Substitutions in a nanobody against bacterial arsenate reductase

Target, arsenate reductase: MTELTIFHNPRCSKSRQTLQLLTDKDLSPVVFEYLKTPPTVEELRNILNLLGFDDARQLMRKKEAEYKELELDNSALSQDDLIKAMVETPKLIERPIVINNGQARIGRPPESVLEIL

Starting nanobody, numbered sequentially along the chain: QVQLVETGGGLVQPGGSLRLSCTASGFTFSSYVLHWVRQAPGKGLEWLSGIFNKFYLAFYADSVKGRFTISRDNAKNTLYLQMNSLQPDDTAVYFCAKRVNPSSSGGDYYWGQGTQVTVSS

Co-folded model of the target and the binder:
Amino acid sequence: MTELTIFHNPRCSKSRQTLQLLTDKDLSPVVFEYLKTPPTVEELRNILNLLGFDDARQLMRKKEAEYKELELDNSALSQDDLIKAMVETPKLIERPIVINNGQARIGRPPESVLEIL
Amino acid sequence: QVQLVETGGGLVQPGGSLRLSCTASGFTFSSYVLHWVRQAPGKGLEWLSGIFNKFYLAFYADSVKGRFTISRDNAKNTLYLQMNSLQPDDTAVYFCAKRVNPSSSGGDYYWGQGTQVTVSS
Repeated sequence: MTELTIFHNPRCSKSRQTLQLLTDKDLSPVVFEYLKTPPTVEELRNILNLLGFDDARQLMRKKEAEYKELELDNSALSQDDLIKAMVETPKLIERPIVINNGQARIGRPPESVLEIL
Repeated sequence: QVQLVETGGGLVQPGGSLRLSCTASGFTFSSYVLHWVRQAPGKGLEWLSGIFNKFYLAFYADSVKGRFTISRDNAKNTLYLQMNSLQPDDTAVYFCAKRVNPSSSGGDYYWGQGTQVTVSS
């Protein structure tokens, strides 16, 4: 993705606040609702790389029931296995994620995304 | 009480195939990840594969990826491992396993007596 994009969950306050921050600066991000249309394995791999994460668990919401139910703490799981789990269960994915010009930030706090504008 | 009983092991020539079965009781089978692990002579336990009922997600160790297939039949409370392209270093006792408490990190497992697989010419 070469244009400003936000991985957005409208039900998440941090995701709404981050989107508002971008629109307040007169930016028009591509809004990607990842719960409706999950990212591909390749897209998640790219996002992990742009975030500087070498363990996919760094992008996961570990308090979700699904993290425990799928036993994603199992150290024998490969990075590809963890990425597949996020594709199949997209609520595991931490949000919002803002991507711009080959860089990415998680909007927690929302202001962190200003670093890549 | 949780019981896991592995069957289907045996002697097979290199390149051969076997299908292992694990019959489970004492818990709601469909609610848990089920695993296959093995222990080669003089070695520690090696995790091979796990399968979750929700979404039928299956995970594999790199050592068996592409050769082994995990599956489950929730109506029969049975876990399977189809093993193809077997080699001598696949020789081991094979166990099915269930985590005692999925919410606990580093938790204990229930497992059965195991079934011996020997790959030899």

All structures and outcomes here come from computational prediction rather than laboratory measurement.

1. Y56S+L57I is predicted to be beneficial, and it becomes the template, the design on which further substitutions are made. In the binder's CDR2, Ile57 keeps the contact Leu57 had with target Glu88 and also reaches target Leu70, while position 56 makes no stable contact before or after. The added hydrophobic contact may explain the gain, but the substitutions are not tested separately.

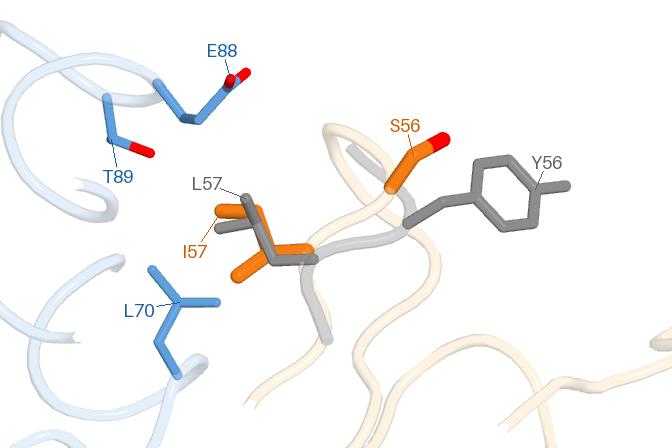
L57I+Y56S near target Leu70, Glu88 and Thr89, with old side chains gray, new ones orange and target residues blue. Dashes in these pictures mark polar contacts in a single prediction; some don't hold up in repeat predictions, and the text doesn't count them.

2. F52I is expected to help and is carried forward. Binder Phe52 lies against target Glu69 and Leu70, whereas the smaller isoleucine only grazes Leu70, Leu72 and Leu77. The nanobody shifts: its Phe55, Ile57 and Phe59 gain contacts with target Glu88, Asp81 and Asn74, respectively, while others lapse, including a salt bridge from its Lys54 to target Glu69. The benefit may come from this repositioning.

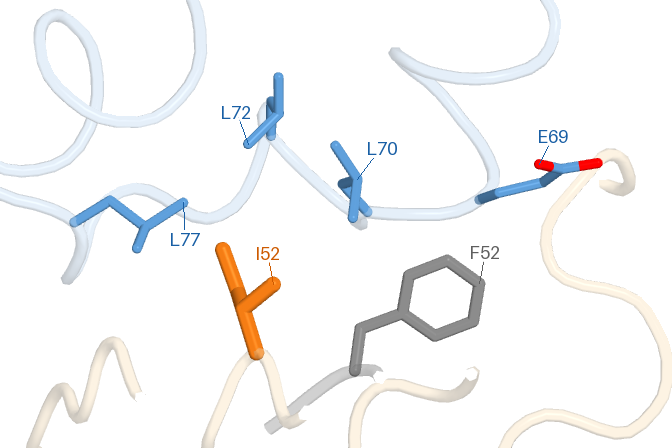
F52I beside target Glu69, Leu70, Leu72 and Leu77.

3. For R99K+N101D+S103R the predicted effect is beneficial, and all three CDR3 substitutions enter the template. Binder Ser103 only brushes target Lys68, but Arg103 rests against target Ala65 and Glu69 and forms a salt bridge with the latter. Binder Lys99 preserves the contact with target Glu71, and position 101 stays unengaged, so the new charge pair is the likeliest contributor.

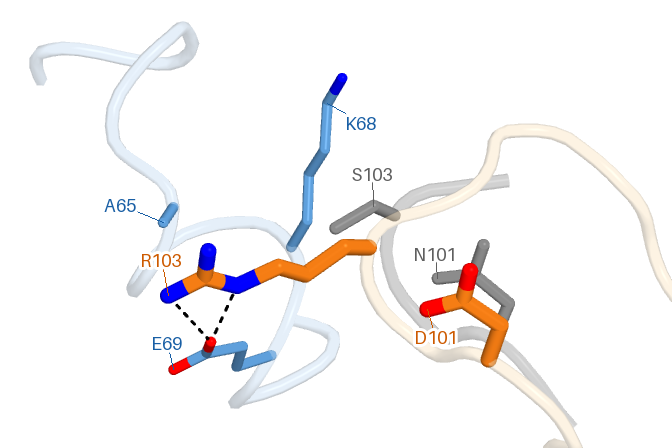
S103R+N101D with target Ala65, Lys68 and Glu69.

4. V33R+F59V+R103Y is expected to hurt badly and is dropped. In the template, binder Val33 contacts target Leu70 and Glu71, binder Phe59 covers target Asn74, Ala76 and Leu77, and binder Arg103 pairs with target Glu69. The variant cannot be placed reliably on the target, so its contacts are unknown and no single substitution can be blamed.

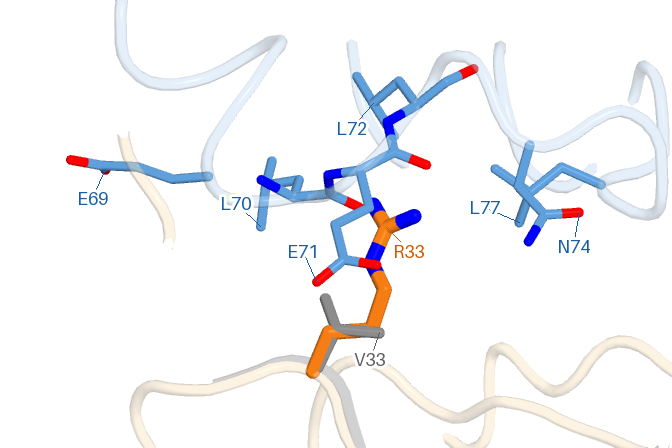
V33R, with the variant overlaid on the template's pose, near target Glu69, Leu70, Glu71 and Leu77.

5. R103S is predicted to be deleterious, so arginine stays. Back at binder position 103, serine only skims target Lys68 and Glu69, giving up the salt bridge and the contact with target Ala65. This reversion isolates the value of Arg103, whose length and positive charge appear to suit the glutamate.

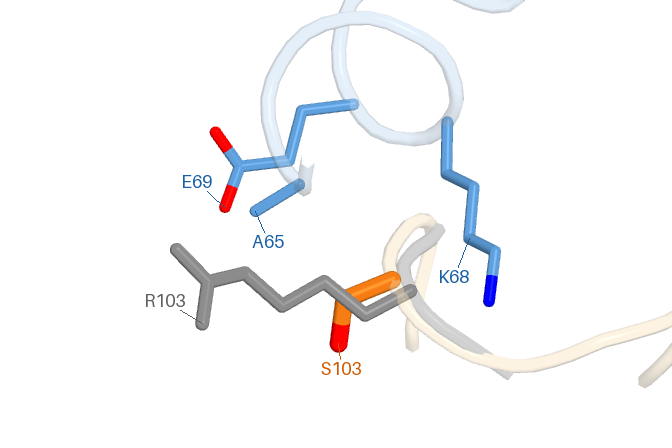
R103S facing target Ala65, Lys68 and Glu69.

6. K54N+F55G+S105D is predicted to be neutral, and the template stands. Removing the binder's Phe55 ring sacrifices packing against target Leu70 and Glu88, and its Asn54 hardly reaches Glu88. In exchange, binder Asn53 meets Leu70, and binder Ser56 forms a backbone hydrogen bond with target Lys84 and a hydrogen bond with Glu88. Binder Asp105 adds a salt bridge to target Lys68. Gains and losses may cancel.

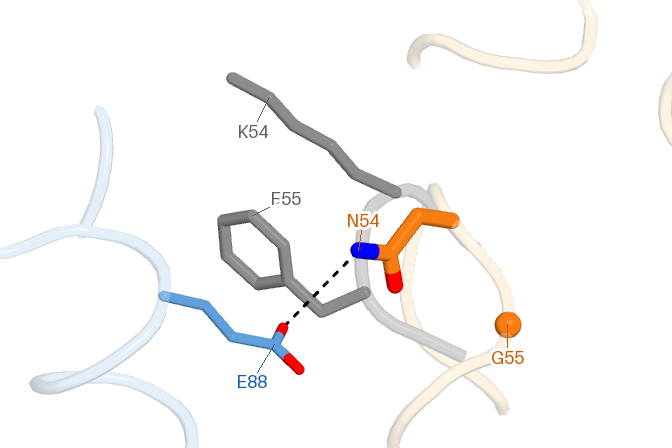
F55G+K54N near target Glu88, with the old binder overlaid on the new pose.

7. V33Y+H35K is expected to make little difference and is not kept. Binder Lys35 replaces the histidine's hydrogen bond to target Glu71 with a salt bridge, while binder Tyr33 keeps Glu71 but loses target Leu70. The pose shifts, and target Asn74 trades the binder's Phe59 for its Trp47. A new salt bridge need not improve an interface that rearranges around it.

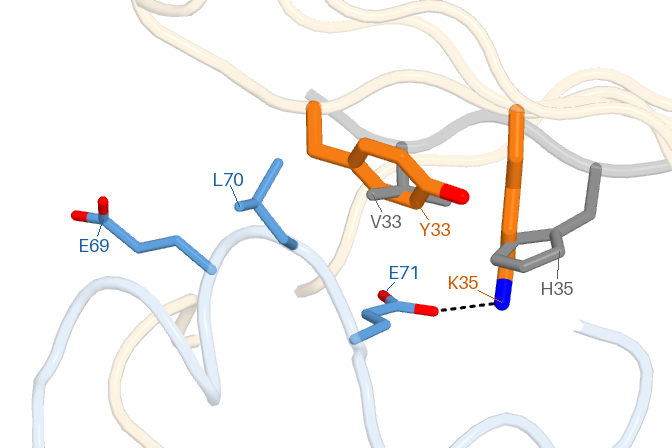
V33Y+H35K beside target Glu69, Leu70 and Glu71.

8. F59I is expected to hurt, and the template keeps phenylalanine. Binder Ile59 still touches target Asn74, Ala76 and Leu77, so the contacts alone do not explain the result. A broad aromatic ring may cover this loop better than a smaller, branched side chain.

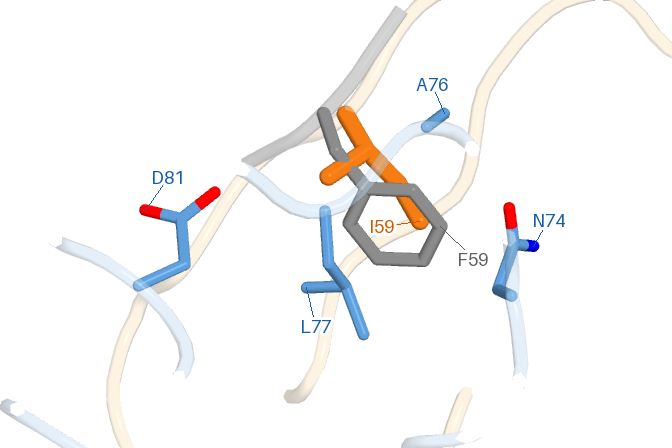
F59I against target Asn74, Ala76, Leu77 and Asp81.

9. With V33F+F59S+K99V, the predicted effect is strongly deleterious, and the variant is discarded. It alters the binder's Val33 and Lys99, both adjoining target Glu71, and removes the ring that covers target Ala76 and Leu77. No dependable arrangement of the complex emerges. Losing Phe59 plausibly contributes, given variant 8.

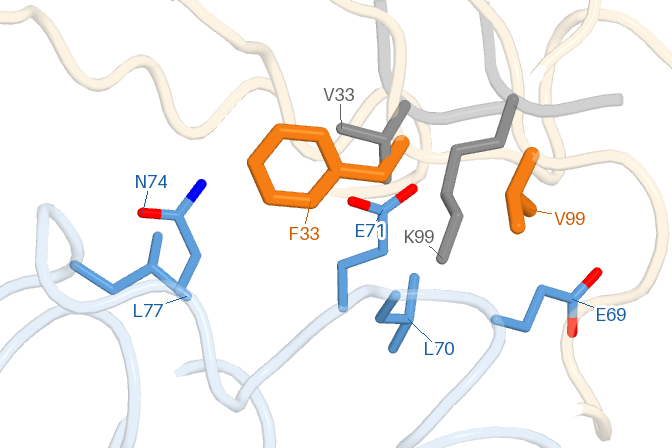
V33F+K99V with target Glu69, Leu70, Glu71, Asn74 and Leu77.

10. A58H+F59I+R103Y is expected to hurt greatly and is set aside. Binder His58 loses the alanine's faint contact with target Asp81, and Ile59 repeats a substitution that is unfavorable alone. Binder Tyr103 lies along target Ala65, Lys68 and Glu69, but offers Glu69 a hydrogen bond in place of a salt bridge. The missing charge may deepen the loss.

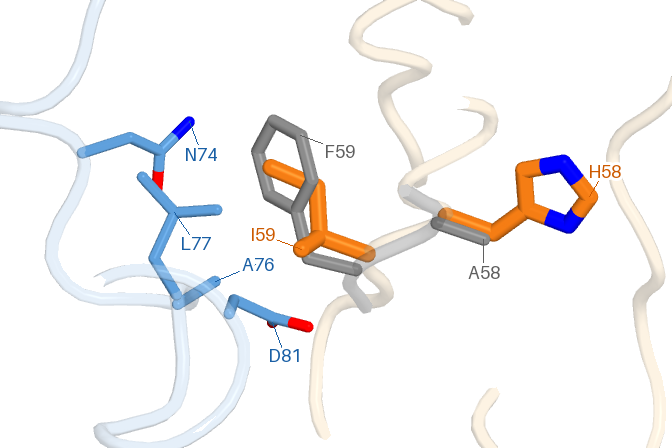
F59I+A58H near target Asn74, Ala76, Leu77 and Asp81.

11. F55G+G106T+Y109W is predicted to be beneficial and becomes the template. As in variant 6, the Phe55 contacts disappear, binder Asn53 meets target Leu70, and binder Ser56 hydrogen-bonds to target Lys84 and Glu88. Glycine may give CDR2 the freedom to settle there. Yet variant 6 is neutral, and neither Thr106 nor Trp109 of the binder engages the target steadily, so the contacts do not fully explain the gain.

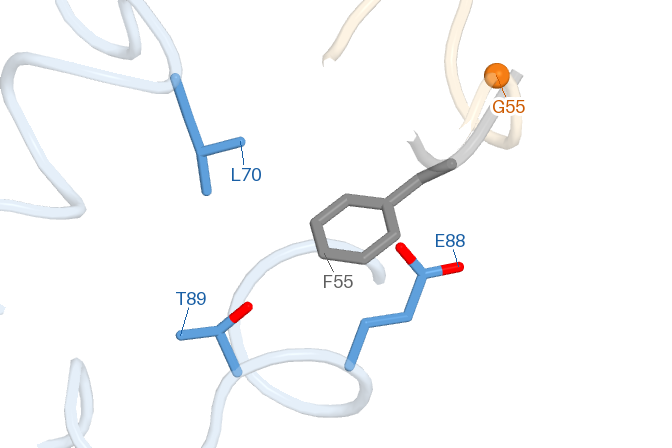
F55G beside target Leu70, Glu88 and Thr89.

12. V33K+F59M+R103H is predicted to be severely deleterious, leaving the template unchanged. Its placement on the target is too uncertain to interpret. Like variant 4, it puts a charge at binder position 33, next to hydrophobic target Leu70, while removing the binder's Phe59 ring and Arg103 side chain; any of these could matter.

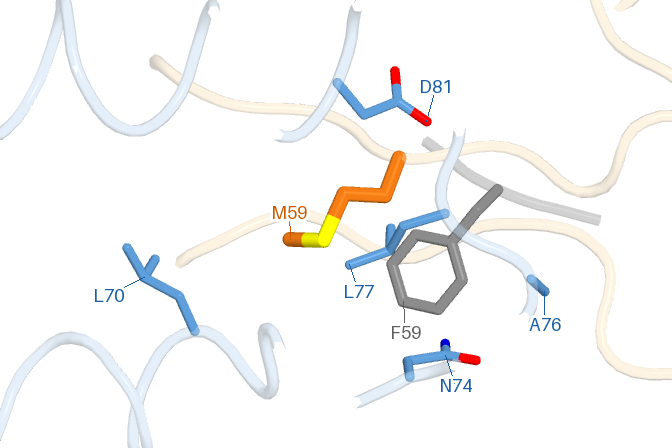
F59M with target Leu70, Asn74, Ala76, Leu77 and Asp81.

13. N53L+S56D+R103H is expected to hurt substantially and is not adopted. Binder Leu53 maintains the contact with target Leu70. Binder Asp56, however, loses the serine's hydrogen bonds and brings a negative charge close to target Glu88, while binder His103 exchanges the salt bridge to target Glu69 for a hydrogen bond. More repulsion and less attraction on this acidic surface are a reasonable explanation.

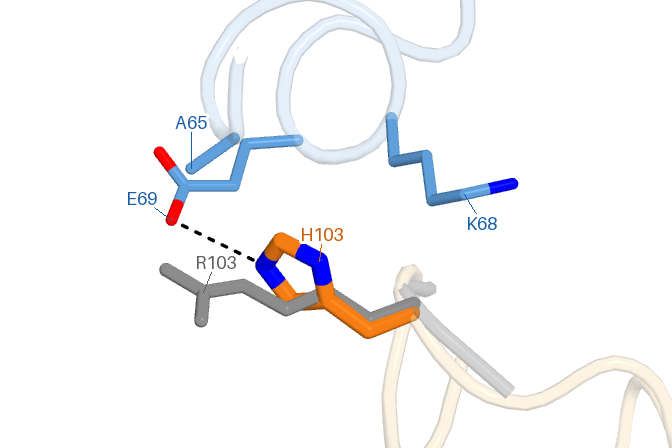
R103H facing target Ala65, Lys68 and Glu69.

14. For N53W+S56N+K99Y the prediction is strongly deleterious, so the template is retained. The replaced binder residues contact target Leu70 (Asn53), Lys84 and Glu88 (Ser56), and Glu71 (Lys99). Bulkier side chains may crowd these sites, but there is no trustworthy model of the complex to confirm this.

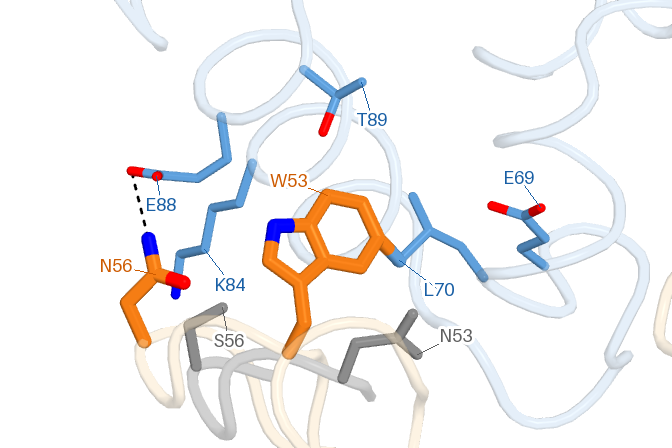
N53W+S56N near target Glu69, Leu70, Lys84, Glu88 and Thr89.

15. I52F+S105D+G107D is expected neither to help nor to hurt, and is not carried forward. Binder Phe52 extends beyond target Leu70 to Leu72, Leu77 and Ala85, binder Asp105 pairs with target Lys68, and binder Asp107 stays unengaged. These additions may be offset because binder Asn53 leaves Leu70 and binder Ser56 loses its backbone hydrogen bond with target Lys84.

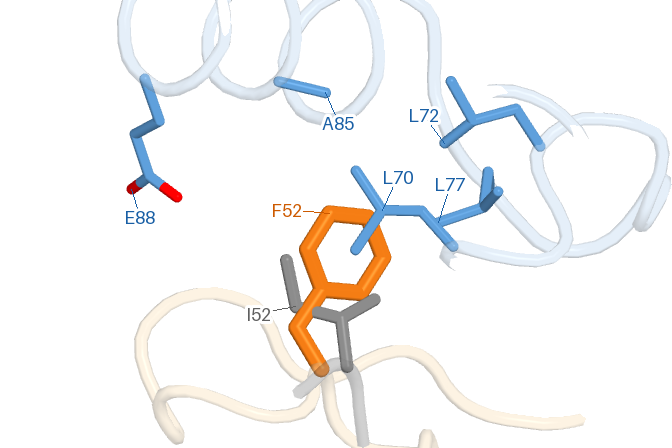
I52F among target Leu70, Leu72, Leu77, Ala85 and Glu88.

16. N53L+S105D+T106D is predicted to be deleterious and is dropped. Binder Leu53 touches target Leu70 as asparagine does, and positions 105 and 106 have no stable target contact before or after. The contacts leave the result unexplained, although extra negative charge may be unwelcome near an acidic site.

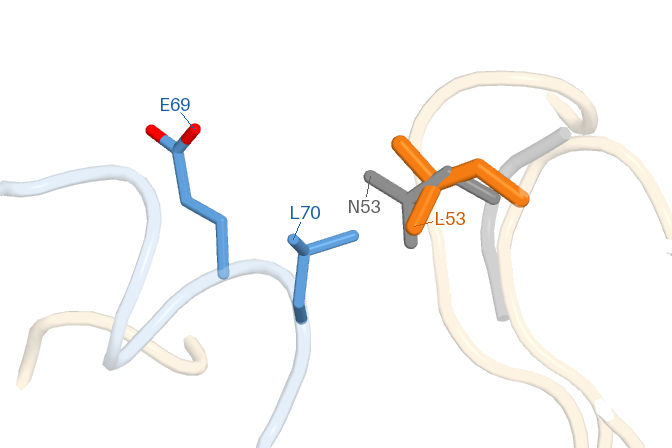
N53L beside target Glu69 and Leu70.

The best design overall is variant 11, which carries F52I+F55G+Y56S+L57I+R99K+N101D+S103R+G106T+Y109W. It is predicted to be far better than the starting nanobody, and its interface is modelled with confidence.

Final nanobody: QVQLVETGGGLVQPGGSLRLSCTASGFTFSSYVLHWVRQAPGKGLEWLSGIINKGSIAFYADSVKGRFTISRDNAKNTLYLQMNSLQPDDTAVYFCAKKVDPRSSTGDWYWGQGTQVTVSS

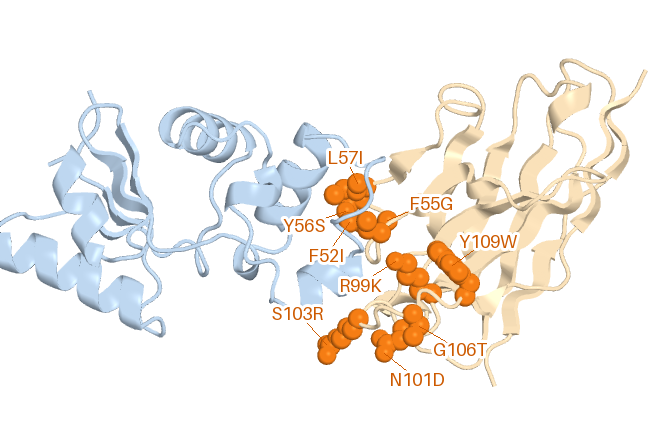
The whole final complex, with the target pale blue, the binder pale orange and side chains that differ from the start as orange spheres.

Against this target, the predictions favor hydrophobic contact with its Leu70 and Leu77, surrounded by positive or hydrogen-bonding partners for its glutamates. Single substitutions give the firmest evidence: the binder does better with arginine than serine at 103, facing target Glu69, and with phenylalanine than isoleucine at 59, over target Asn74, Ala76 and Leu77. At binder position 52, beside target Leu70, isoleucine is preferred when tested alone, although phenylalanine is tolerated in a later combination.

The other preferences rest on modelled contacts and combined substitutions. Binder Val33 and Asn53 also cover target Leu70, binder His35 and Lys99 meet target Glu71, and binder Ile57 lies against target Asp81, Lys84 and Ala85. Glycine at binder position 55 goes with a small, uncharged Ser56 that hydrogen-bonds to target Lys84 and Glu88.

The predictions disfavor losing the binder's Phe59 or Arg103. Less certainly, they disfavor an acidic residue beside target Glu88, and added bulk at binder positions 53, 56 and 99 together. Variants that gain a salt bridge while giving up existing contacts show no predicted advantage.